The starting design was a 93-residue minibinder that lay with its strands and loops against a TraR/DksA family transcriptional regulator from Cocleimonas.

Target: MNNQTNNNSNGEYKKALQHLTQLQEELTQRLENLSADRSSSHSIDSSEQAVERENDEVVDQLENDTREELVQVQSAIKRIENGTYGICAKCEEEISPQRLQAIPYATLCIHCADA

Starting design: SPPPSRIELVPLLAYRNEGRILAVFRLVRNGFEYPRGRRLVLVIDGDSYRFSIGRASELRPRRVSREELERELARLGLSVEDVLRLVERAASQ

Backbone model:
């Protein structure tokens, strides 16, 4: 009897998918909150409020970082839908479940990522 | 005569979303994984099936009839009823 994956009968990627779903929700909400903050604060040119301009630049950077991560998360979910999730884009070997638990949108195995 | 190959499906992912089930399995032959892995993808949406099998770079899930699905699974020594039961069990967790 060769039953080497009994503990993973529900799917080796189940926790990674749960993590991706949670990240998608969190990042989407973060973008909505950042967008709302910008819209509500700028009916007036803020030349007399240099602090507001500096805050807008910080918000812009946070939006860009958040958008980039959301793209990665959405791409990983699409790879799940295509059945290719968990395969290194460089060497085509499987990415370890432990790595995917830590970085669920990883596209490279540990070996190719370190190269 | 030599014994027939035994193919087992190890769940990588199975879940239900809005009535649609996606299942991805790793194929294991006689207790050993294929080099670079071999996967089976099955999407069930009502009476509609999408199916693909192969290495990850070869996967192209496409619409198939229930009869086609049964023939493809039979080539692996698998009954469609057993596979569908496995998919339902895995997706309900």
């Amino acid at each position: 009897m060769n039953n080497q994956t009994n503990n993973n009968s529900n799917g080796e990627y189940k926790k990674a998918l749960q993590h991706l779903t949670q990240l998608q929700e969190e990042l989407t909400q973060r973008l909505e909150n950042l967008s709302a903050d910008r819209s509500s604060s700028h009916s007036i040119d803020s030349s007399e409020q240099a602090v507001e301009r500096e805050n807008d630049e910080v918000v812009d950077q946070l939006e860009n970082d958040t958008r980039e991560e959301l793209v990665q998360v959405q791409s990983a979910i699409k790879r799940i839908e295509n059945g290719t999730y968990g395969i290194c884009a460089k060497c085509e070997e499987e990415i370890s479940p432990q790595r995917l638990q830590a970085i669920p949108y990883a596209t490279l195995c540990i070996h190719c990522a370190d190269a | 005569s030599p014994p027939p190959s035994r193919i087992e499906l190890v769940p990588l992912l199975a879940y239900r979303n809005e009535g649609r089930i996606l299942a991805v399995f790793r194929l294991v032959r006689n207790g050993f994984e294929y080099p670079r892995g071999r996967r089976l993808v099955l999407v069930i949406d009502g009476d509609s099936y999408r199916f693909s099998i192969g290495r990850a770079s070869e996967l192209r899930p496409r619409r198939v009839s229930r009869e086609e699905l049964e023939r493809e699974l039979a080539r692996l020594g698998l009954s469609v009823e057993d596979v569908l039961r496995l998919v339902e069990r895995a997706a309900s967790q």

Every structure and binding outcome described here was computed, and none was measured.

On the binder's first strand, P11 and L12 made backbone hydrogen bonds to target E12, and L12 also to target Y13. Binder L13, Y15 and L22 covered a helical patch comprising target Y13, L17, I80 and E81. Three binder arginines faced the target's loops: R26 formed salt bridges with target E12 and E94, R55 paired with target E92, and R39 hydrogen-bonded to the backbone of target G83 and Y85. Below, residues belong to the binder unless marked as the target's.

## Mutant 1: R26Y, V28Y, S57T, P61A

R26 had bridged target E12 and E94, S57 and P61 had grazed target E92 and N82 respectively, and V28 had no stable contact. These edits likely disfavored complex formation strongly. No reliable pose emerged, plausibly in part because tyrosine cannot replace arginine's charge between two glutamates.

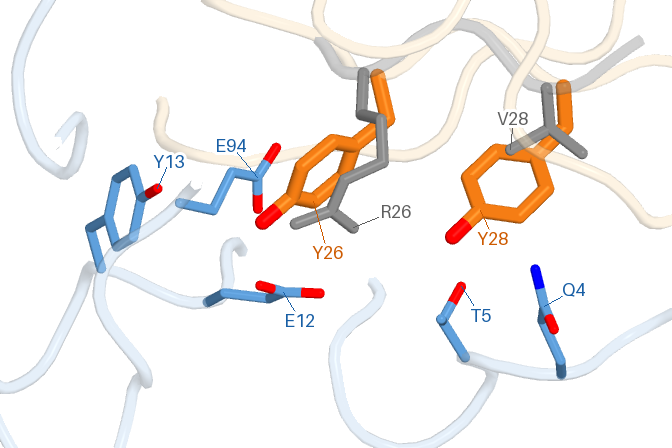
R26Y and V28Y overlaid on the baseline pose near target E12 and E94, with old side chains gray, new ones orange and target residues blue. These views use one predicted model apiece and draw its polar contacts as dashes; the discussion ignores those that don't recur across predictions.

## Mutant 2: L12W, L59Y

L12 had paired with and packed against target E12 and Y13, while loop residue L59 rested on target G83. Built from the baseline, this mutant was predicted to be much the weaker binder. Its placement was uncertain, and either aromatic ring may have been too bulky.

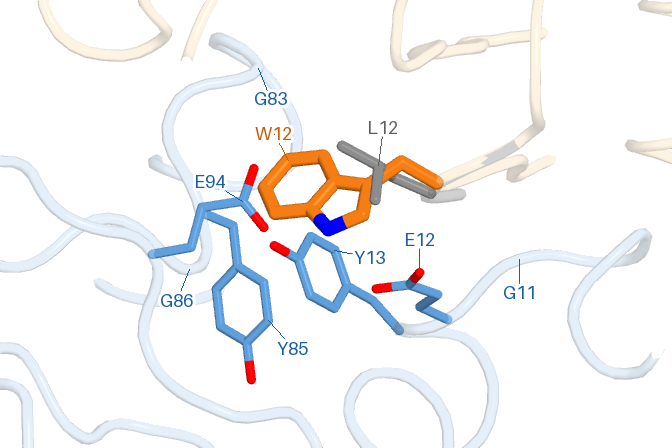
L12W overlaid on the baseline pose beside target E12 and Y13.

## Mutant 3: R36K, R55H, S57G, A90E

R55 had formed a salt bridge with target E92, which R36 and S57 only brushed, and helical A90 had skimmed target N10. Following these edits, predicted binding was sharply reduced. The model settled on no pose. Histidine, shorter and mostly neutral, probably could not sustain the bridge.

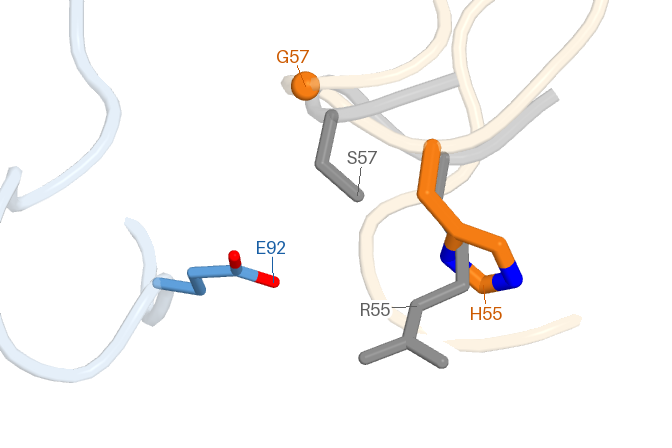
S57G and R55H overlaid on the baseline pose near target E92.

## Mutant 4: E8L, A56L

E8, on the first strand, had no lasting contact, whereas loop residue A56 sat against target I87. With these edits, the binder was expected to grip the target far worse. It could not be placed reliably, perhaps because leucine crowded a space suited to a methyl group.

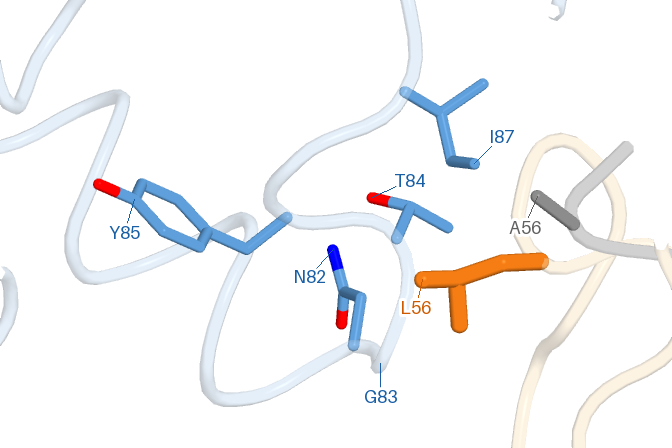
A56L overlaid on the baseline pose near target T84 and I87.

## Mutant 5: V28N, G31D, L59I, A90T

L59 had rested on target G83 and A90 had grazed target N10, while V28 and G31 had no steady partners. By the model's reckoning, this mutant bound about as well as the baseline, which was retained. The pose shifted, leaving I59 lightly touching target N82 and T84 while R26 gained packing against target E94. Small losses and gains may have cancelled.

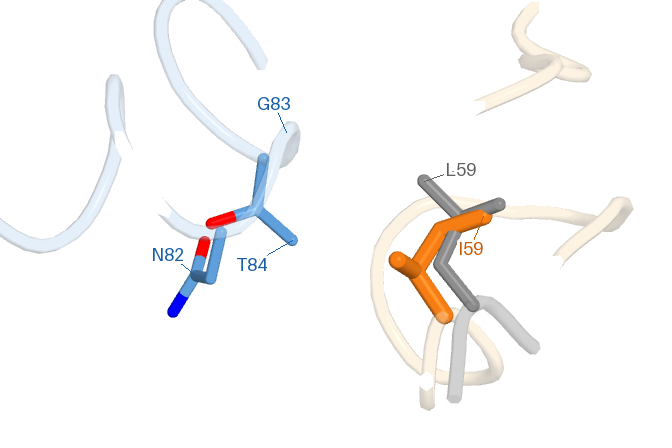
L59I beside target N82, G83 and T84.

## Mutant 6: Y15I, I53A

Y15, on the first strand, had packed against target L17, and I53, on the fourth, had no stable contact. Our model estimated that the pair boosted binding, and this mutant became the baseline. I15 still met target L17, and A53 remained out of contact. A compact aliphatic side chain may suit that leucine, but the contacts did not explain the gain.

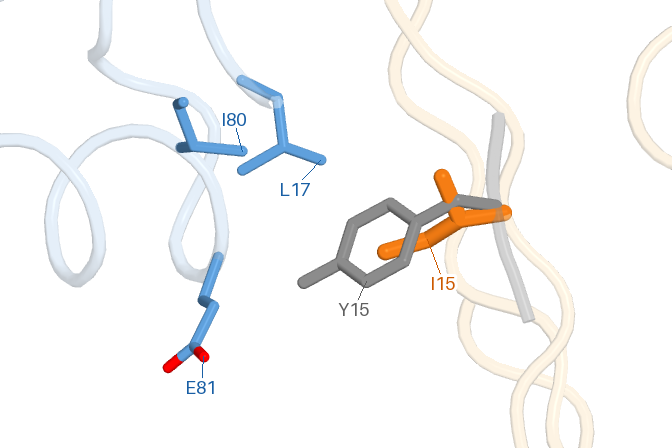
Y15I near target L17, I80 and E81.

## Mutant 7: S52A, S57R, R62P, L76Y

Of these positions, only S57 had reached the target, brushing its E92. The edits likely disfavored complex formation by a wide margin. There was no dependable pose, and such slight contact hardly explained the loss. Arginine or proline may have reshaped the loop carrying R55 and A56.

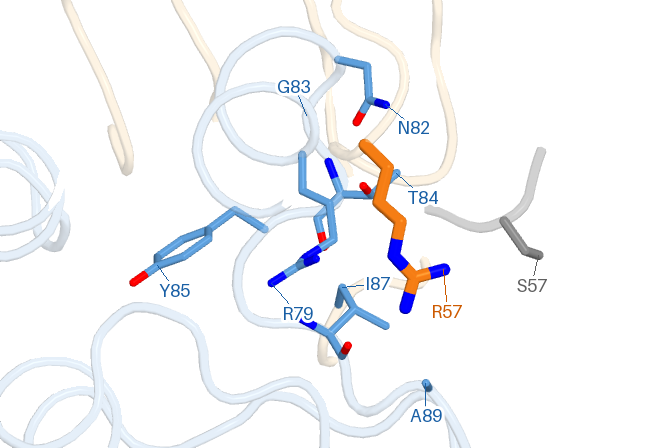
S57R overlaid on the baseline pose near target T84, Y85 and I87.

## Mutant 8: P11A, L12M, R39W, Q93F

P11 and L12 had paired with the backbone at target E12, and Q93 had met target N10 and K14. R39, on the third strand, had bonded to target G83 and Y85 and, in this baseline, bridged to target E94. The mutant was computed to be by far the weaker binder. No pose was trustworthy. Tryptophan lacks arginine's charge and multiple hydrogen-bond donors, a probable contributor.

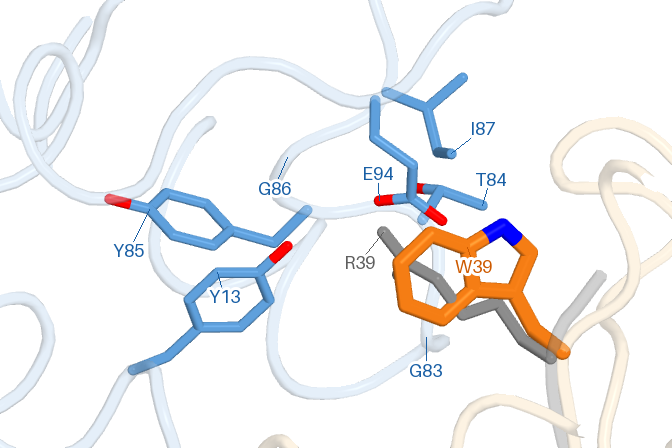
R39W overlaid on the baseline pose among target G83, Y85, I87 and E94.

## Mutant 9: P11H, S57N

P11 had made a backbone hydrogen bond with target E12, and S57 had skimmed target E92. Following these edits, modelled binding was greatly reduced. The binder's position was unresolved. Histidine may have fitted the strand poorly, or the loop may have depended on serine.

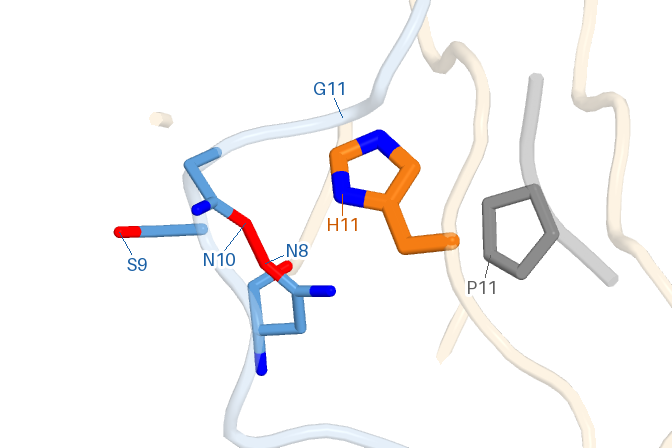
P11H near target N8, S9, N10 and G11.

## Mutant 10: P35N, S57D

Loop residues P35 and S57 had lightly touched target E93 and E92 respectively. With these edits, the binder's predicted grip was far worse. No convincing pose remained. Aspartate could repel those glutamates, although neutral and positive replacements for S57 had also accompanied losses, hinting at a role in loop shape.

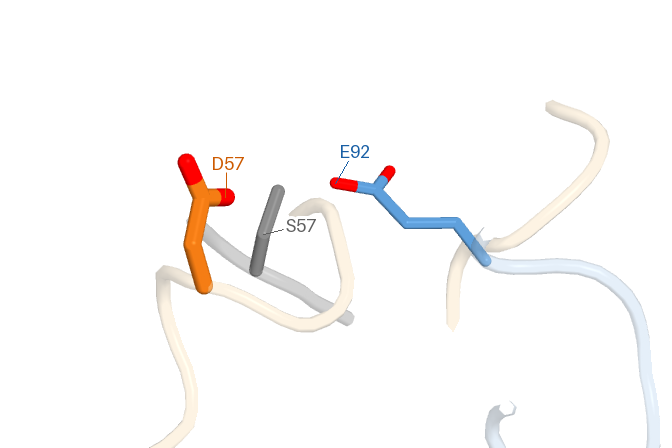
S57D overlaid on the baseline pose near target E92.

## Mutant 11: L12Y, L22A, G37F, R39K

L12 had paired with target E12 and Y13, L22 had leaned on target E81, G37 had bonded to the backbone of target E92, and R39 had linked target G83, Y85 and E94. By the model's reckoning, this was a much weaker binder than the baseline. It had no clear pose. Lysine keeps the charge but probably not arginine's bonding geometry, though any of the four edits could have contributed.

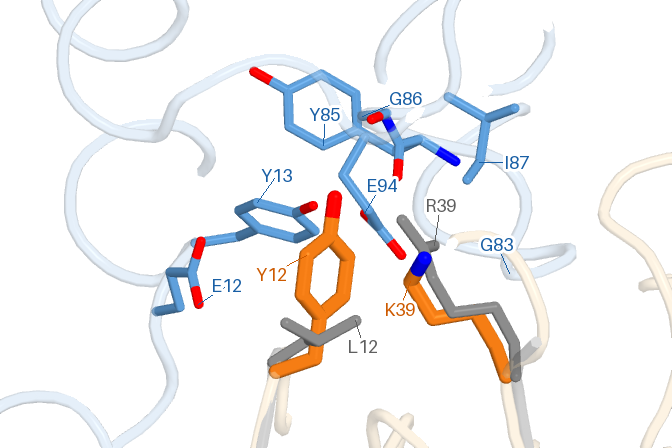
L12Y and R39K overlaid on the baseline pose near target E12, Y13, Y85 and E94.

## Mutant 12: P11V, F32R, G37P, S92A

P11 and G37 had made backbone hydrogen bonds with target E12 and E92 respectively, while F32 and S92 had no lasting contacts. Our model estimated that these edits boosted binding, and all four joined the baseline.

Packing replaced both bonds, with V11 against target N10 and P37 against target I87 and E94. L13 traded target I80 for target Y13 and K14, and L59 gained target T84, while I15 lost target L17 and V24 eased off target G83. Valine suits a strand, and proline may have stiffened its loop while adding nonpolar surface, but neither edit was isolated.

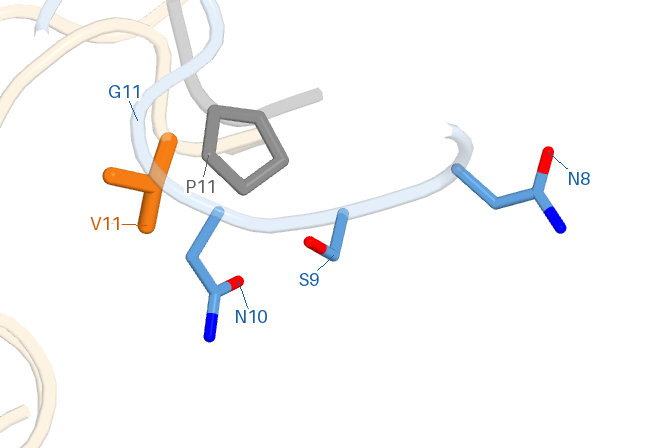
P11V beside target S9, N10 and G11.

## Mutant 13: L22I, R26V, R39K, R55Q

L22 had packed against target E81, and the three arginines had together engaged target E12, E92 and E94. These edits likely disfavored complex formation heavily. The model could not position the binder, presumably because two positive charges were removed from an acidic site and the third was reshaped.

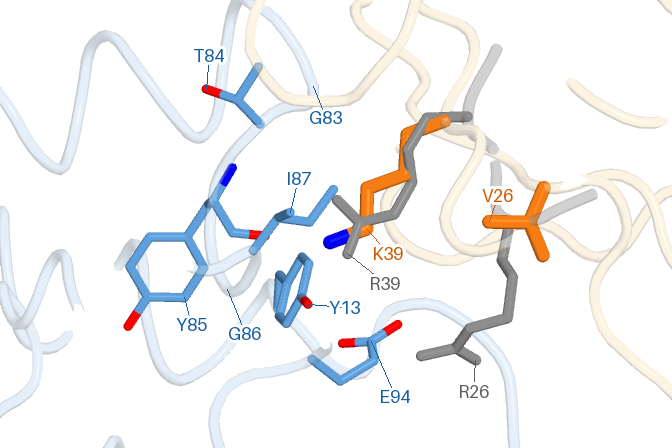
R39K and R26V overlaid on the baseline pose near target Y13, Y85 and E94.

## Mutant 14: L13F, L22Y, V24I, A56L

L13 had nestled among target Y13, K14 and L17, and V24 had grazed target I80 and G83. L22 and A56 had met target E81 and I87 respectively. Against the baseline, this mutant was predicted to be far weaker. No reliable pose was found, and since every edit added bulk, crowding was a reasonable explanation.

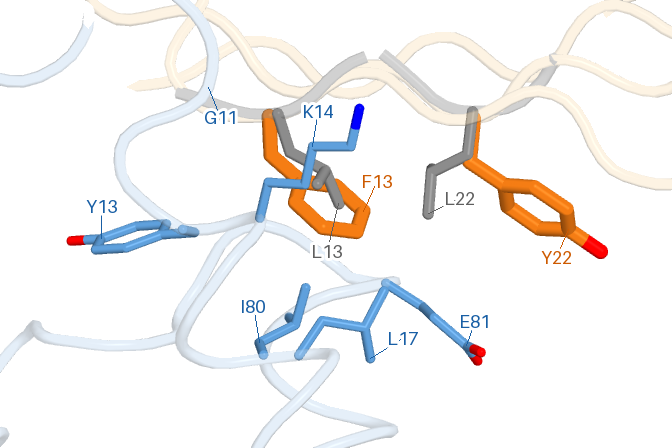
L13F and L22Y overlaid on the baseline pose near target Y13, L17, I80 and E81.

## Mutant 15: R55A, L59V

R55 had paired with target E92, and L59 had covered target G83 and T84. Following these edits, computed binding fell steeply. A55 made no stable contact, V59 only brushed target N82 and T84, and packing was lost between L13 and target Y13 and between R36 and target E92. The missing salt bridge seemed the likelier cause, since mutant 5 had tolerated similarly light contact at position 59.

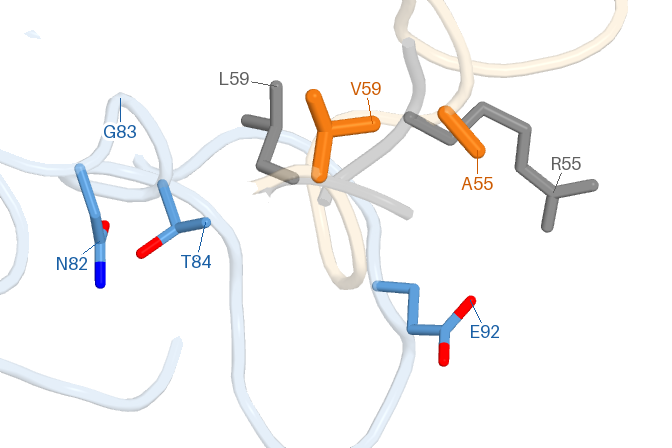
L59V and R55A near target N82, G83, T84 and E92.

## Mutant 16: R39F, A56I

Both old residues had touched target I87, and R39 had also bonded to target Y13, G83, Y85 and E94. With these edits, the binder was expected to grip far worse. Its pose was undetermined. Phenylalanine cannot make those polar bonds, and isoleucine may have added crowding.

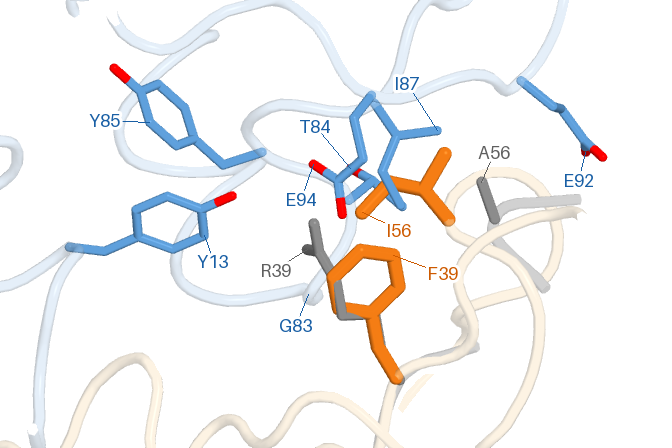
R39F and A56I overlaid on the baseline pose near target Y85, I87 and E94.

## Mutant 17: V41I, A56I

V41, on the third strand, had skimmed target E81, N82 and G83, and A56 had sat against target I87. By the model's reckoning, this mutant bound much more weakly than the baseline. I41 packed against target G83, I56 met target T84 and I87, and V11 gained a backbone bond to target E12. However, R39 lost its bridge to target E94 and R36 its packing against target E92. The larger side chains may have levered the binder off that acidic loop.

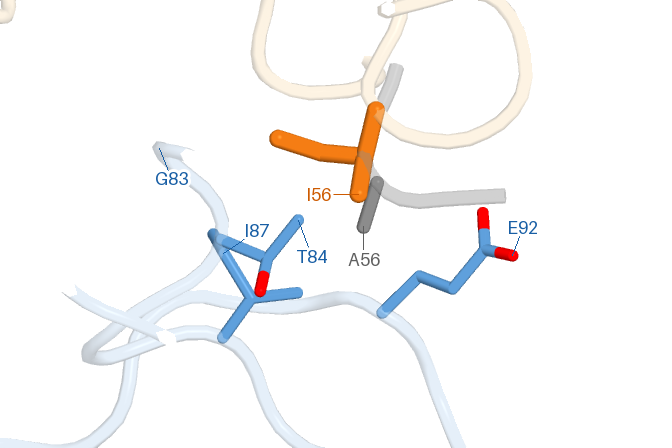
A56I among target G83, T84, I87 and E92.

## The resulting design

The best design was mutant 12, carrying P11V, Y15I, F32R, G37P, I53A and S92A. It was predicted to bind far better than the starting design, with a confidently modelled interface.

Final design: SPPPSRIELVVLLAIRNEGRILAVFRLVRNGREYPRPRRLVLVIDGDSYRFSAGRASELRPRRVSREELERELARLGLSVEDVLRLVERAAAQ

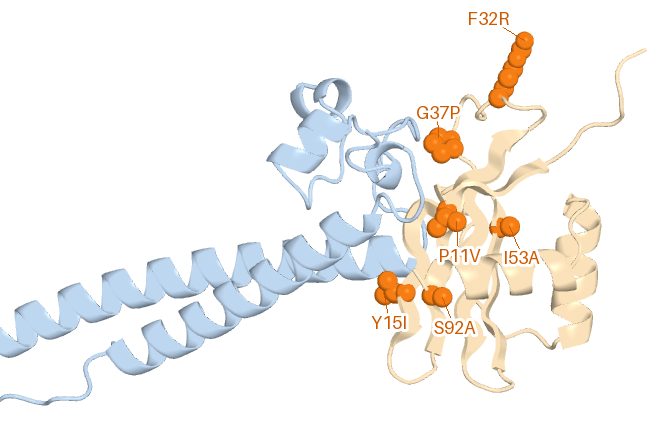
The final complex, with the target pale blue, the binder pale orange and side chains that differ from the start as orange spheres.

The predictions favored arginines at binder positions 26, 39 and 55, facing target E12, E92 and E94, with R39 also bonding to the target's loop backbone. They favored leucines at 12, 13 and 22 for strand pairing and helix packing, an aliphatic residue of leucine's size at 59, and a small alanine at 56 against target I87. V11, I15 and P37 arrived with the gains, though always alongside other edits, so their individual value remained uncertain.

The predictions argued against replacing those arginines, placing aromatic rings at 12, 13, 22 or 59, and enlarging A56, even where that added contacts. Every mutant that replaced S57 also fared far worse, which made serine the safer choice there despite its slight contact with the target.